# Side-chain edits at a nanobody interface with cytochrome c6

This site on cytochrome c6 from Methylotuvimicrobium posed a problem of mixed chemistry. A short helical stretch and neighboring loops presented small nonpolar side chains and exposed backbone among polar and charged groups, and a binder had to accommodate them all.

Target: MSKSLKIALFSALSLTAVGVAQANDVFNKNCVACHAGGKNVMNPDKTLSSESLEKNGVNSLDAIKKLVSEGKSPMPGFASTLSKEEIESVSAYVLEQAKKGW

Starting nanobody: QVQLQESGGGLVQAGGSLRLSCAASGRSISDLNMGWFRKAPGKEREFVAAILPPNGRIYYADSVKGRFAFSRDNAKNTVYLQMNSLKPEDTAVYYCVAWITVRAGENVLEIELYWGQGTQVTVSS

The predicted pose of the binder on its target:
Amino acid sequence: MSKSLKIALFSALSLTAVGVAQANDVFNKNCVACHAGGKNVMNPDKTLSSESLEKNGVNSLDAIKKLVSEGKSPMPGFASTLSKEEIESVSAYVLEQAKKGW
Amino acid sequence: QVQLQESGGGLVQAGGSLRLSCAASGRSISDLNMGWFRKAPGKEREFVAAILPPNGRIYYADSVKGRFAFSRDNAKNTVYLQMNSLKPEDTAVYYCVAWITVRAGENVLEIELYWGQGTQVTVSS
Repeated sequence: MSKSLKIALFSALSLTAVGVAQANDVFNKNCVACHAGGKNVMNPDKTLSSESLEKNGVNSLDAIKKLVSEGKSPMPGFASTLSKEEIESVSAYVLEQAKKGW
Repeated sequence: QVQLQESGGGLVQAGGSLRLSCAASGRSISDLNMGWFRKAPGKEREFVAAILPPNGRIYYADSVKGRFAFSRDNAKNTVYLQMNSLKPEDTAVYYCVAWITVRAGENVLEIELYWGQGTQVTVSS
């Protein structure tokens, strides 16, 4: 086993450790005005941080999909304006961003 | 860079009406998300109403929906909150708020908030 194999594995792991927030078109068009950076302008105590999602019982894909679909005033429901696939995409994005810290 | 000045508060009897105004300077209201929050004694600040510029969609808290109407006048760079059928529970300091989304880094977005000084609304029974 050569020394270069250990260096290559370390270098590859370093490259994969660069986490960046992915752009999400559904989020940017429908959510970002209130939720940029995982915040909540209309209800500042209920953010999209992992801690807040867990505290409020919305820390799963299914829970977030339900919330996005039905809404919770003042947040509108999106079932009539977004497809099921778009709702799943943005819900997964929110969970992913929460894990990364936004 | 954005300054907000509220006016129109005062004392009114239950069932009455008031119209709050918020004049903005430093930036056009057509480029701002705009809203109203209120703070009652012993309570946390709560959302009242907002308008978001892309489609002009207006949002209301459940407690005021159907009684309050948010509007804007771009020529005067001013937003309004028409408050009808006022109840004692509407007694609060009402704050105008504006906000924008700003890029804070590569793929990092933040919200920048601007608050007015507040205007007192008192609803007597």

Numbering is sequential along each chain, not by an antibody scheme. All edits were in the binder, and each mutant was compared with the template, the best design up to that point. The structures and binding effects, however plausible, were computed rather than measured.

## A50T + R57K + Y59F

Predicted binding was far weaker with A50T + R57K + Y59F. In the template's CDR2, Ala50 grazed target Met42, Arg57 lay against target Pro76, and Tyr59 covered both. The mutant could not be placed reliably, and no edit could be singled out.

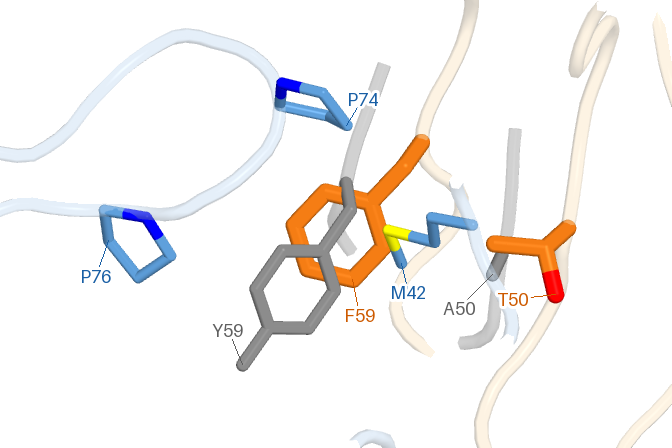
Y59F and A50T near target Met42, Pro74 and Pro76, with old side chains gray, new ones orange and target residues blue. Only one of the repeated predictions is pictured each time, with dashes for its possible hydrogen bonds; some don't hold up in repeat predictions, and the text doesn't count them.

## A50K + Y59Q + T101I

A50K + Y59Q + T101I scored far below the template, with no dependable binding mode. Adding a charge beside target Met42 while removing the Tyr59 ring may have spoiled nonpolar packing, although the CDR3 edit could also have contributed.

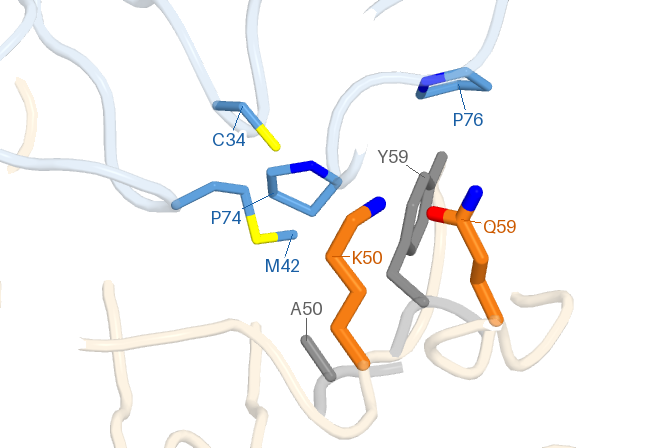
Y59Q and A50K near target Cys34, Met42, Pro74 and Pro76.

## I100R + T101V + I111F

The CDR3 combination I100R + T101V + I111F was computed to be highly unfavorable. Ile100 had made no lasting contact, Thr101 had brushed the target helix, and Ile111 had rested on target Cys34, Ala36 and Val41. The mutant's placement was too uncertain to reveal a cause.

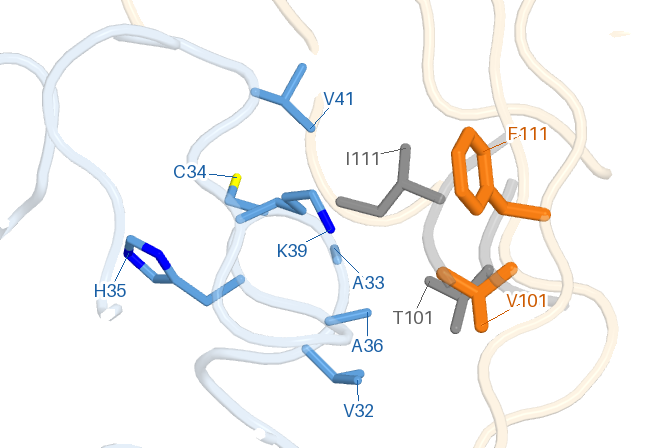
I111F and T101V overlaid on the template's pose, near target Val32 through Ala36, Lys39 and Val41.

## L52E

L52E alone was predicted to diminish binding sharply, leaving no credible pose. Leu52 in CDR2 had contacted target Ala33, a nonpolar neighbor that probably could not compensate for stripping water from a carboxylate.

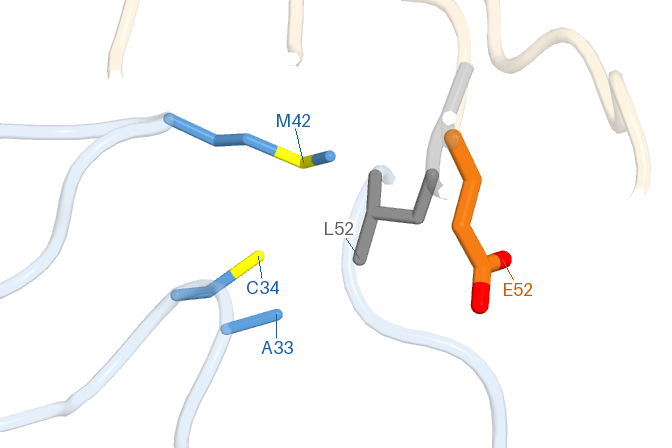
L52E near target Ala33, Cys34 and Met42.

## P54F + I111F

Predicted binding improved with P54F + I111F, and this mutant became the template. Pro54 in CDR2 had lacked a stable contact, whereas Phe54 reached target Asn30 and Ala33. Phe111 kept the isoleucine's partners and added target Ala33, His35 and Lys39. Both rings plausibly buried more surface, but their contributions were not separated.

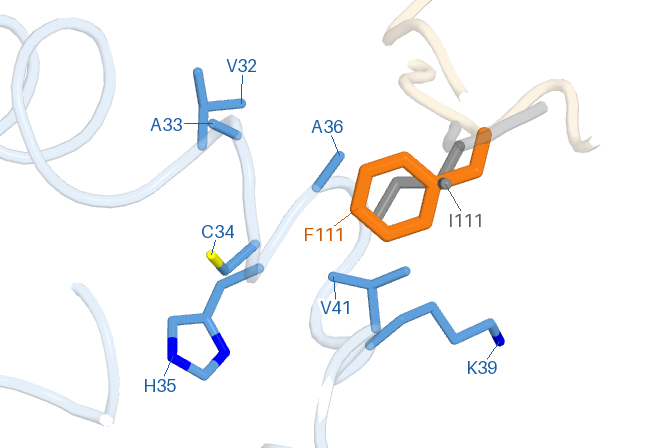
I111F near target Val32 through Ala36, Lys39 and Val41.

## N33Q + L109D + F111S

N33Q + L109D + F111S greatly reduced predicted binding, and no reliable complex emerged. Binder Asn33 (CDR1) and Leu109 (CDR3) had touched the target only lightly. Serine could hardly replace the broad Phe111 contact, and aspartate near target Val32 may have added a penalty.

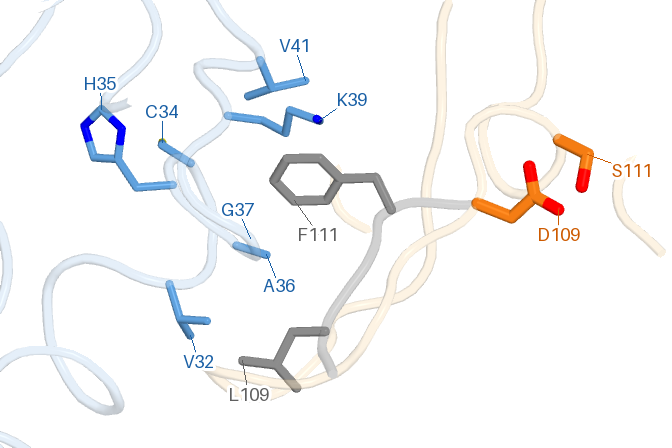
F111S and L109D overlaid on the template's pose, near target Val32, Cys34 through Gly37, Lys39 and Val41.

## T101V

T101V was computed to be favorable and was carried forward. Where threonine had skimmed the surface, valine settled against target Val32 and Ala36. Swapping a hydroxyl for a methyl at similar size apparently suited these nonpolar partners. With T101V and I111F both now in the template, I100R became the likeliest cause of their earlier joint failure.

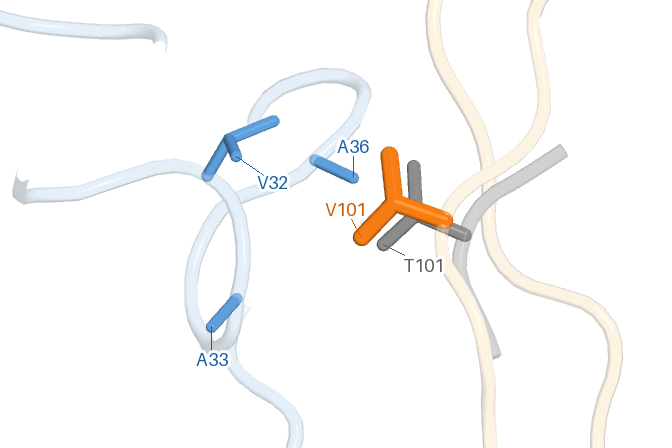
T101V near target Val32, Ala33 and Ala36.

## Y59R + N107F

Y59R + N107F scored well below the template and could not be positioned with confidence. Asn107 in CDR3 had only grazed target Gln22 and Ala23, so the likelier cause was exchanging the Tyr59 ring for a flexible cation over target Met42 and Pro76.

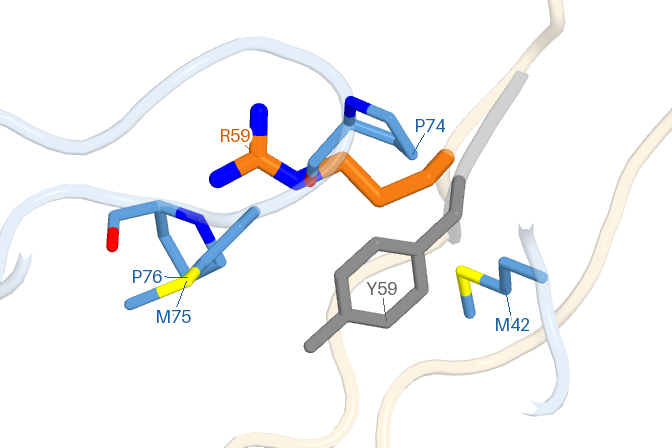
Y59R overlaid on the template's pose, near target Met42, Pro74, Met75 and Pro76.

## Y59D + W99Y + L109P

Predicted binding was much weaker for Y59D + W99Y + L109P, whose pose was unresolved. Besides Tyr59, the edits replaced Trp99 in CDR3, which contacted target Val41 and hydrogen-bonded to the backbone of target Ala33. Leu109 had formed a backbone hydrogen bond with target Gly37, which proline, rigid and lacking an amide hydrogen, may have disrupted.

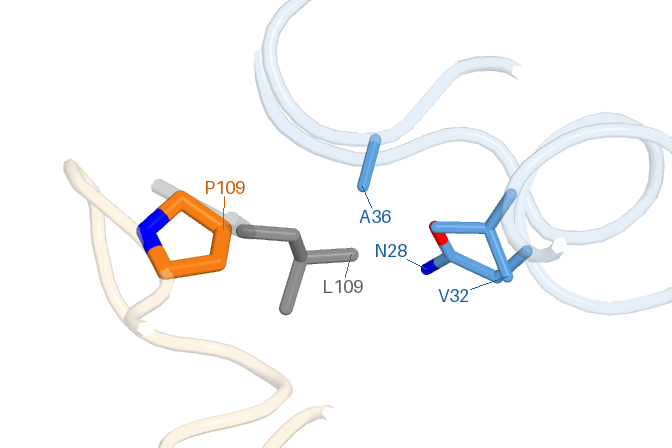
L109P overlaid on the template's pose, near target Asn28, Val32 and Ala36.

## F54G + Y59A

F54G + Y59A was predicted to diminish binding severely. No convincing pose remained, plausibly because CDR2 lost both the ring on target Asn30 and Ala33 and the ring on target Met42 and Pro76.

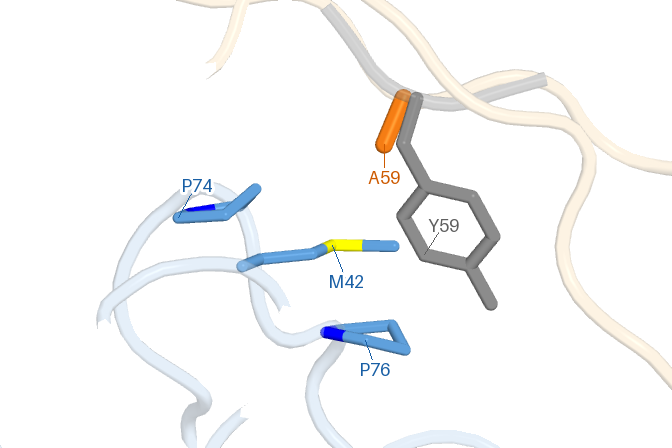
Y59A overlaid on the template's pose, near target Met42, Pro74 and Pro76.

## Y59F + N107D + F111I

Predicted binding was reduced by Y59F + N107D + F111I. Phe59 preserved the tyrosine's packing, suggesting that this contact did not need the hydroxyl. Asp107 made no lasting contact, Ile111 lost target Ala33, His35 and Lys39, and the unedited Phe54 left target Asn30 and Ala33. The smaller footprint probably explained the decline.

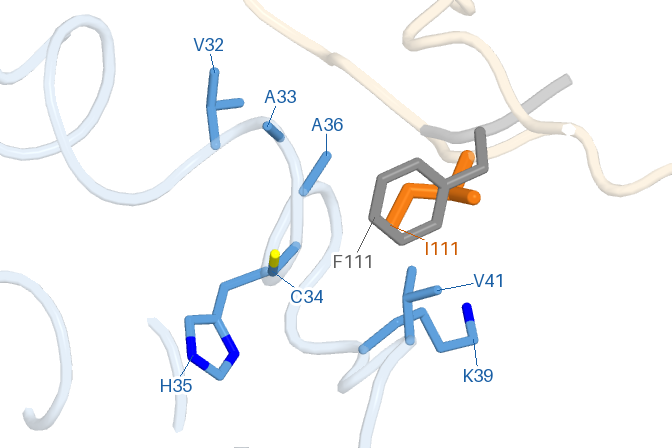
F111I near target Val32 through Ala36, Lys39 and Val41.

## A50I + F54K + F111L

A50I + F54K + F111L scored below the template. Ile50 gained packing on target Met42, but Lys54 merely brushed target Asn28 and Leu111 retained only target Ala36 and Lys39. Elsewhere, binder Phe37 and Leu52 gained contacts while Arg57 left target Pro76. The gains apparently did not offset losing both rings.

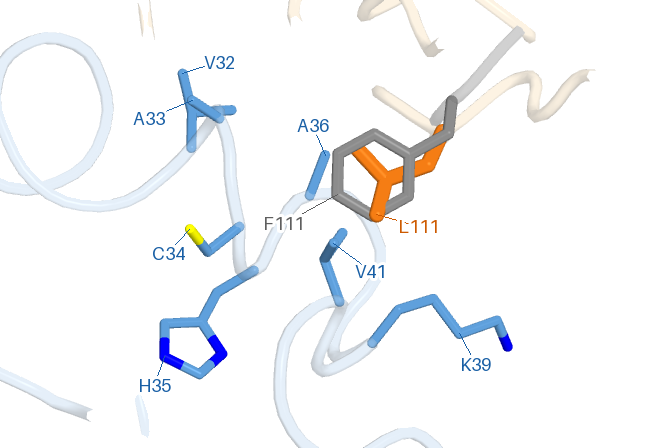
F111L near target Val32 through Ala36, Lys39 and Val41.

## N33K + L52A + L109F

N33K + L52A + L109F was computed to be strongly unfavorable, with no trustworthy pose. The edits put a charge near target Ala33, shortened Leu52, which now rested on target Met42, and altered the side chain against target Val32. Any of these could have been responsible.

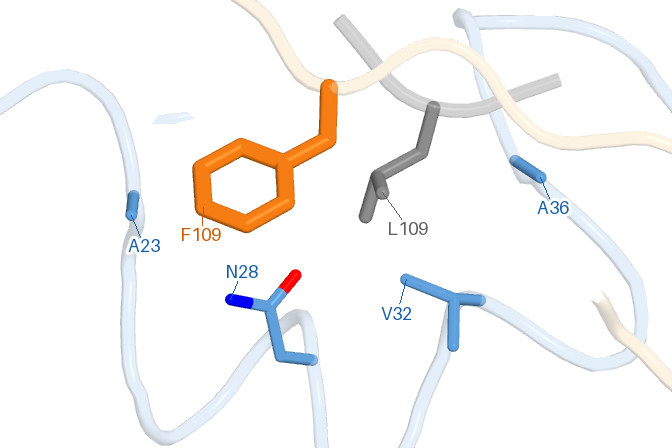
L109F near target Ala23, Asn28, Val32 and Ala36.

## L52F + N107L + L109G

Predicted binding fell steeply with L52F + N107L + L109G. Phe52 added target Ala33 and Cys34, binder Val108 gained contacts including a backbone hydrogen bond to target Gly37, and Leu107 remained peripheral. Gly109 kept its own bond to Gly37 but lost target Val32, and Arg57 left target Pro76. These mixed changes did not explain so large a drop.

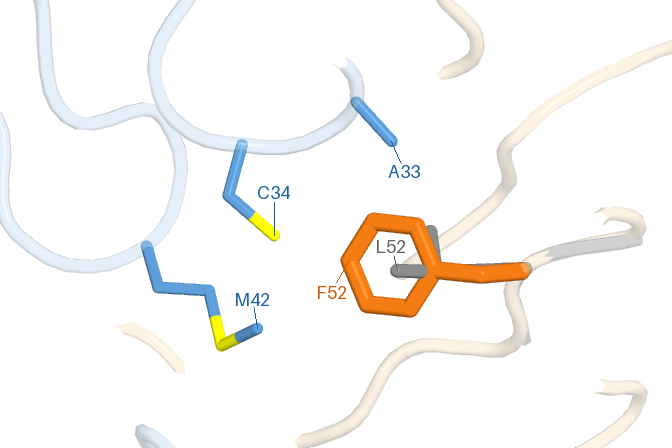
L52F near target Ala33, Cys34 and Met42.

## I29V + I100L + L109W

I29V + I100L + L109W was predicted to boost binding and became the template. Binder positions 29 (CDR1) and 100 had no steady target partner before or after. Trp109, like leucine, rested on target Val32 and bonded to the backbone of target Gly37. The contacts therefore left the gain unexplained and unassigned.

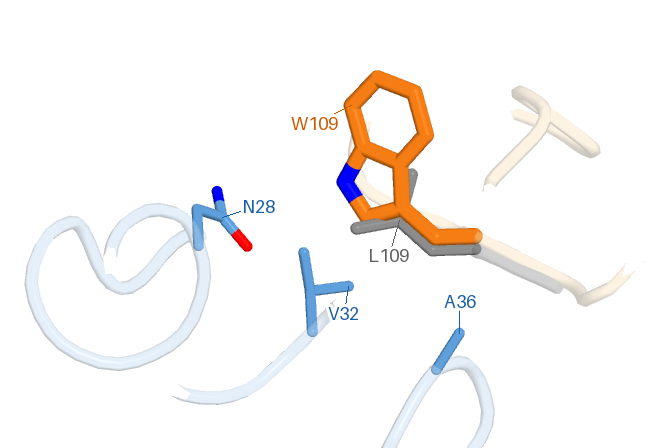
L109W near target Asn28, Val32 and Ala36.

## W109F

W109F alone scored far below the template. Tryptophan had engaged target Val32 and Gly37, but the phenylalanine mutant had no dependable pose. Aromatic character was evidently insufficient, and size was no simple explanation, since leucine had supported the same contacts.

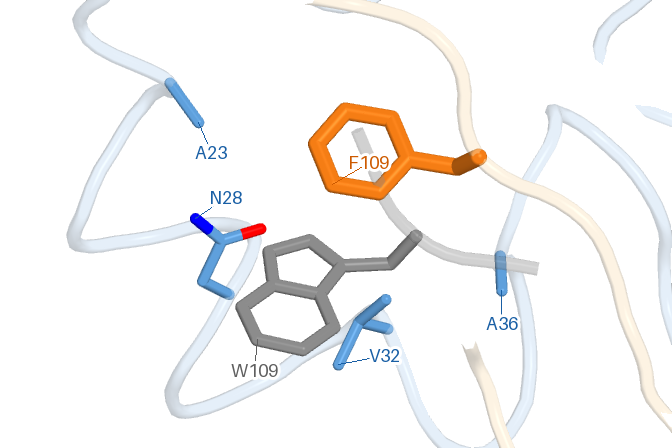
W109F near target Ala23, Asn28, Val32 and Ala36.

## F54Y + E106Y + W109N

Predicted binding was weaker with F54Y + E106Y + W109N. Tyr54 kept target Asn30 and Ala33 and gained a hydrogen bond to the Asn30 backbone, but lost the contact Phe54 now made with target Lys29. CDR3 position 106 remained unengaged. Asn109 kept both of tryptophan's interactions, though it perhaps buried less nonpolar surface.

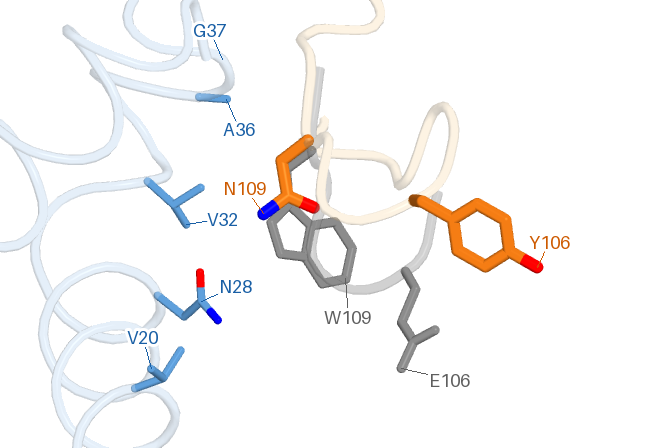
W109N and E106Y near target Val20, Asn28, Val32, Ala36 and Gly37.

## The resulting design

The best design carried I29V + P54F + I100L + T101V + L109W + I111F. Its predicted binding was far stronger than the starting nanobody's, and its interface was modelled with confidence.

Final nanobody: QVQLQESGGGLVQAGGSLRLSCAASGRSVSDLNMGWFRKAPGKEREFVAAILPFNGRIYYADSVKGRFAFSRDNAKNTVYLQMNSLKPEDTAVYYCVAWLVVRAGENVWEFELYWGQGTQVTVSS

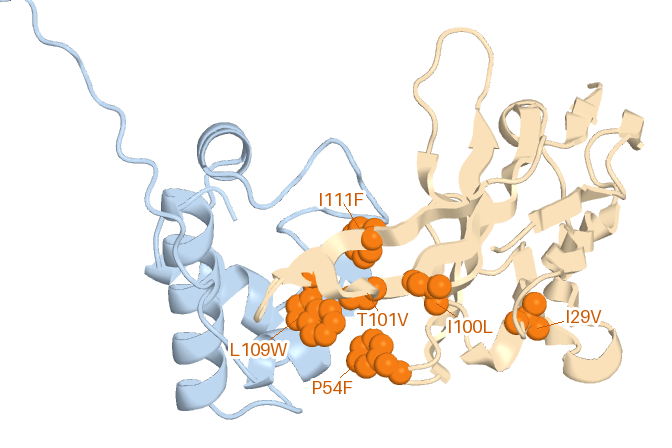
The final complex, with the target pale blue, the binder pale orange and side chains differing from the start as orange spheres.

## What the target wants from a binder

The predictions favored broad nonpolar coverage. In CDR3, this meant Phe111 across target Ala33 through Ala36, Lys39 and Val41, and a small hydrophobe, Val101, on target Val32 and Ala36. Trp99 and the backbone of Trp109 supplied hydrogen bonds to the main chain of target Ala33 and Gly37.

In CDR2, they favored Phe54 on target Lys29 and Asn30, Leu52 on target Met42, and an aromatic at position 59 over target Met42 and Pro76, flanked by Arg57. The untested framework contributed Phe47 on target Met42 and Pro74, and hydrogen bonds from Asp62 and Lys65 to target Ser73, while Glu44 remained near the like-charged target Asp45.

The clearest edits to avoid were glutamate at binder position 52 and phenylalanine at 109. Mutants that gave up the ring at 54, 59 or 111 were also consistently disfavored, although that evidence came only from combined edits.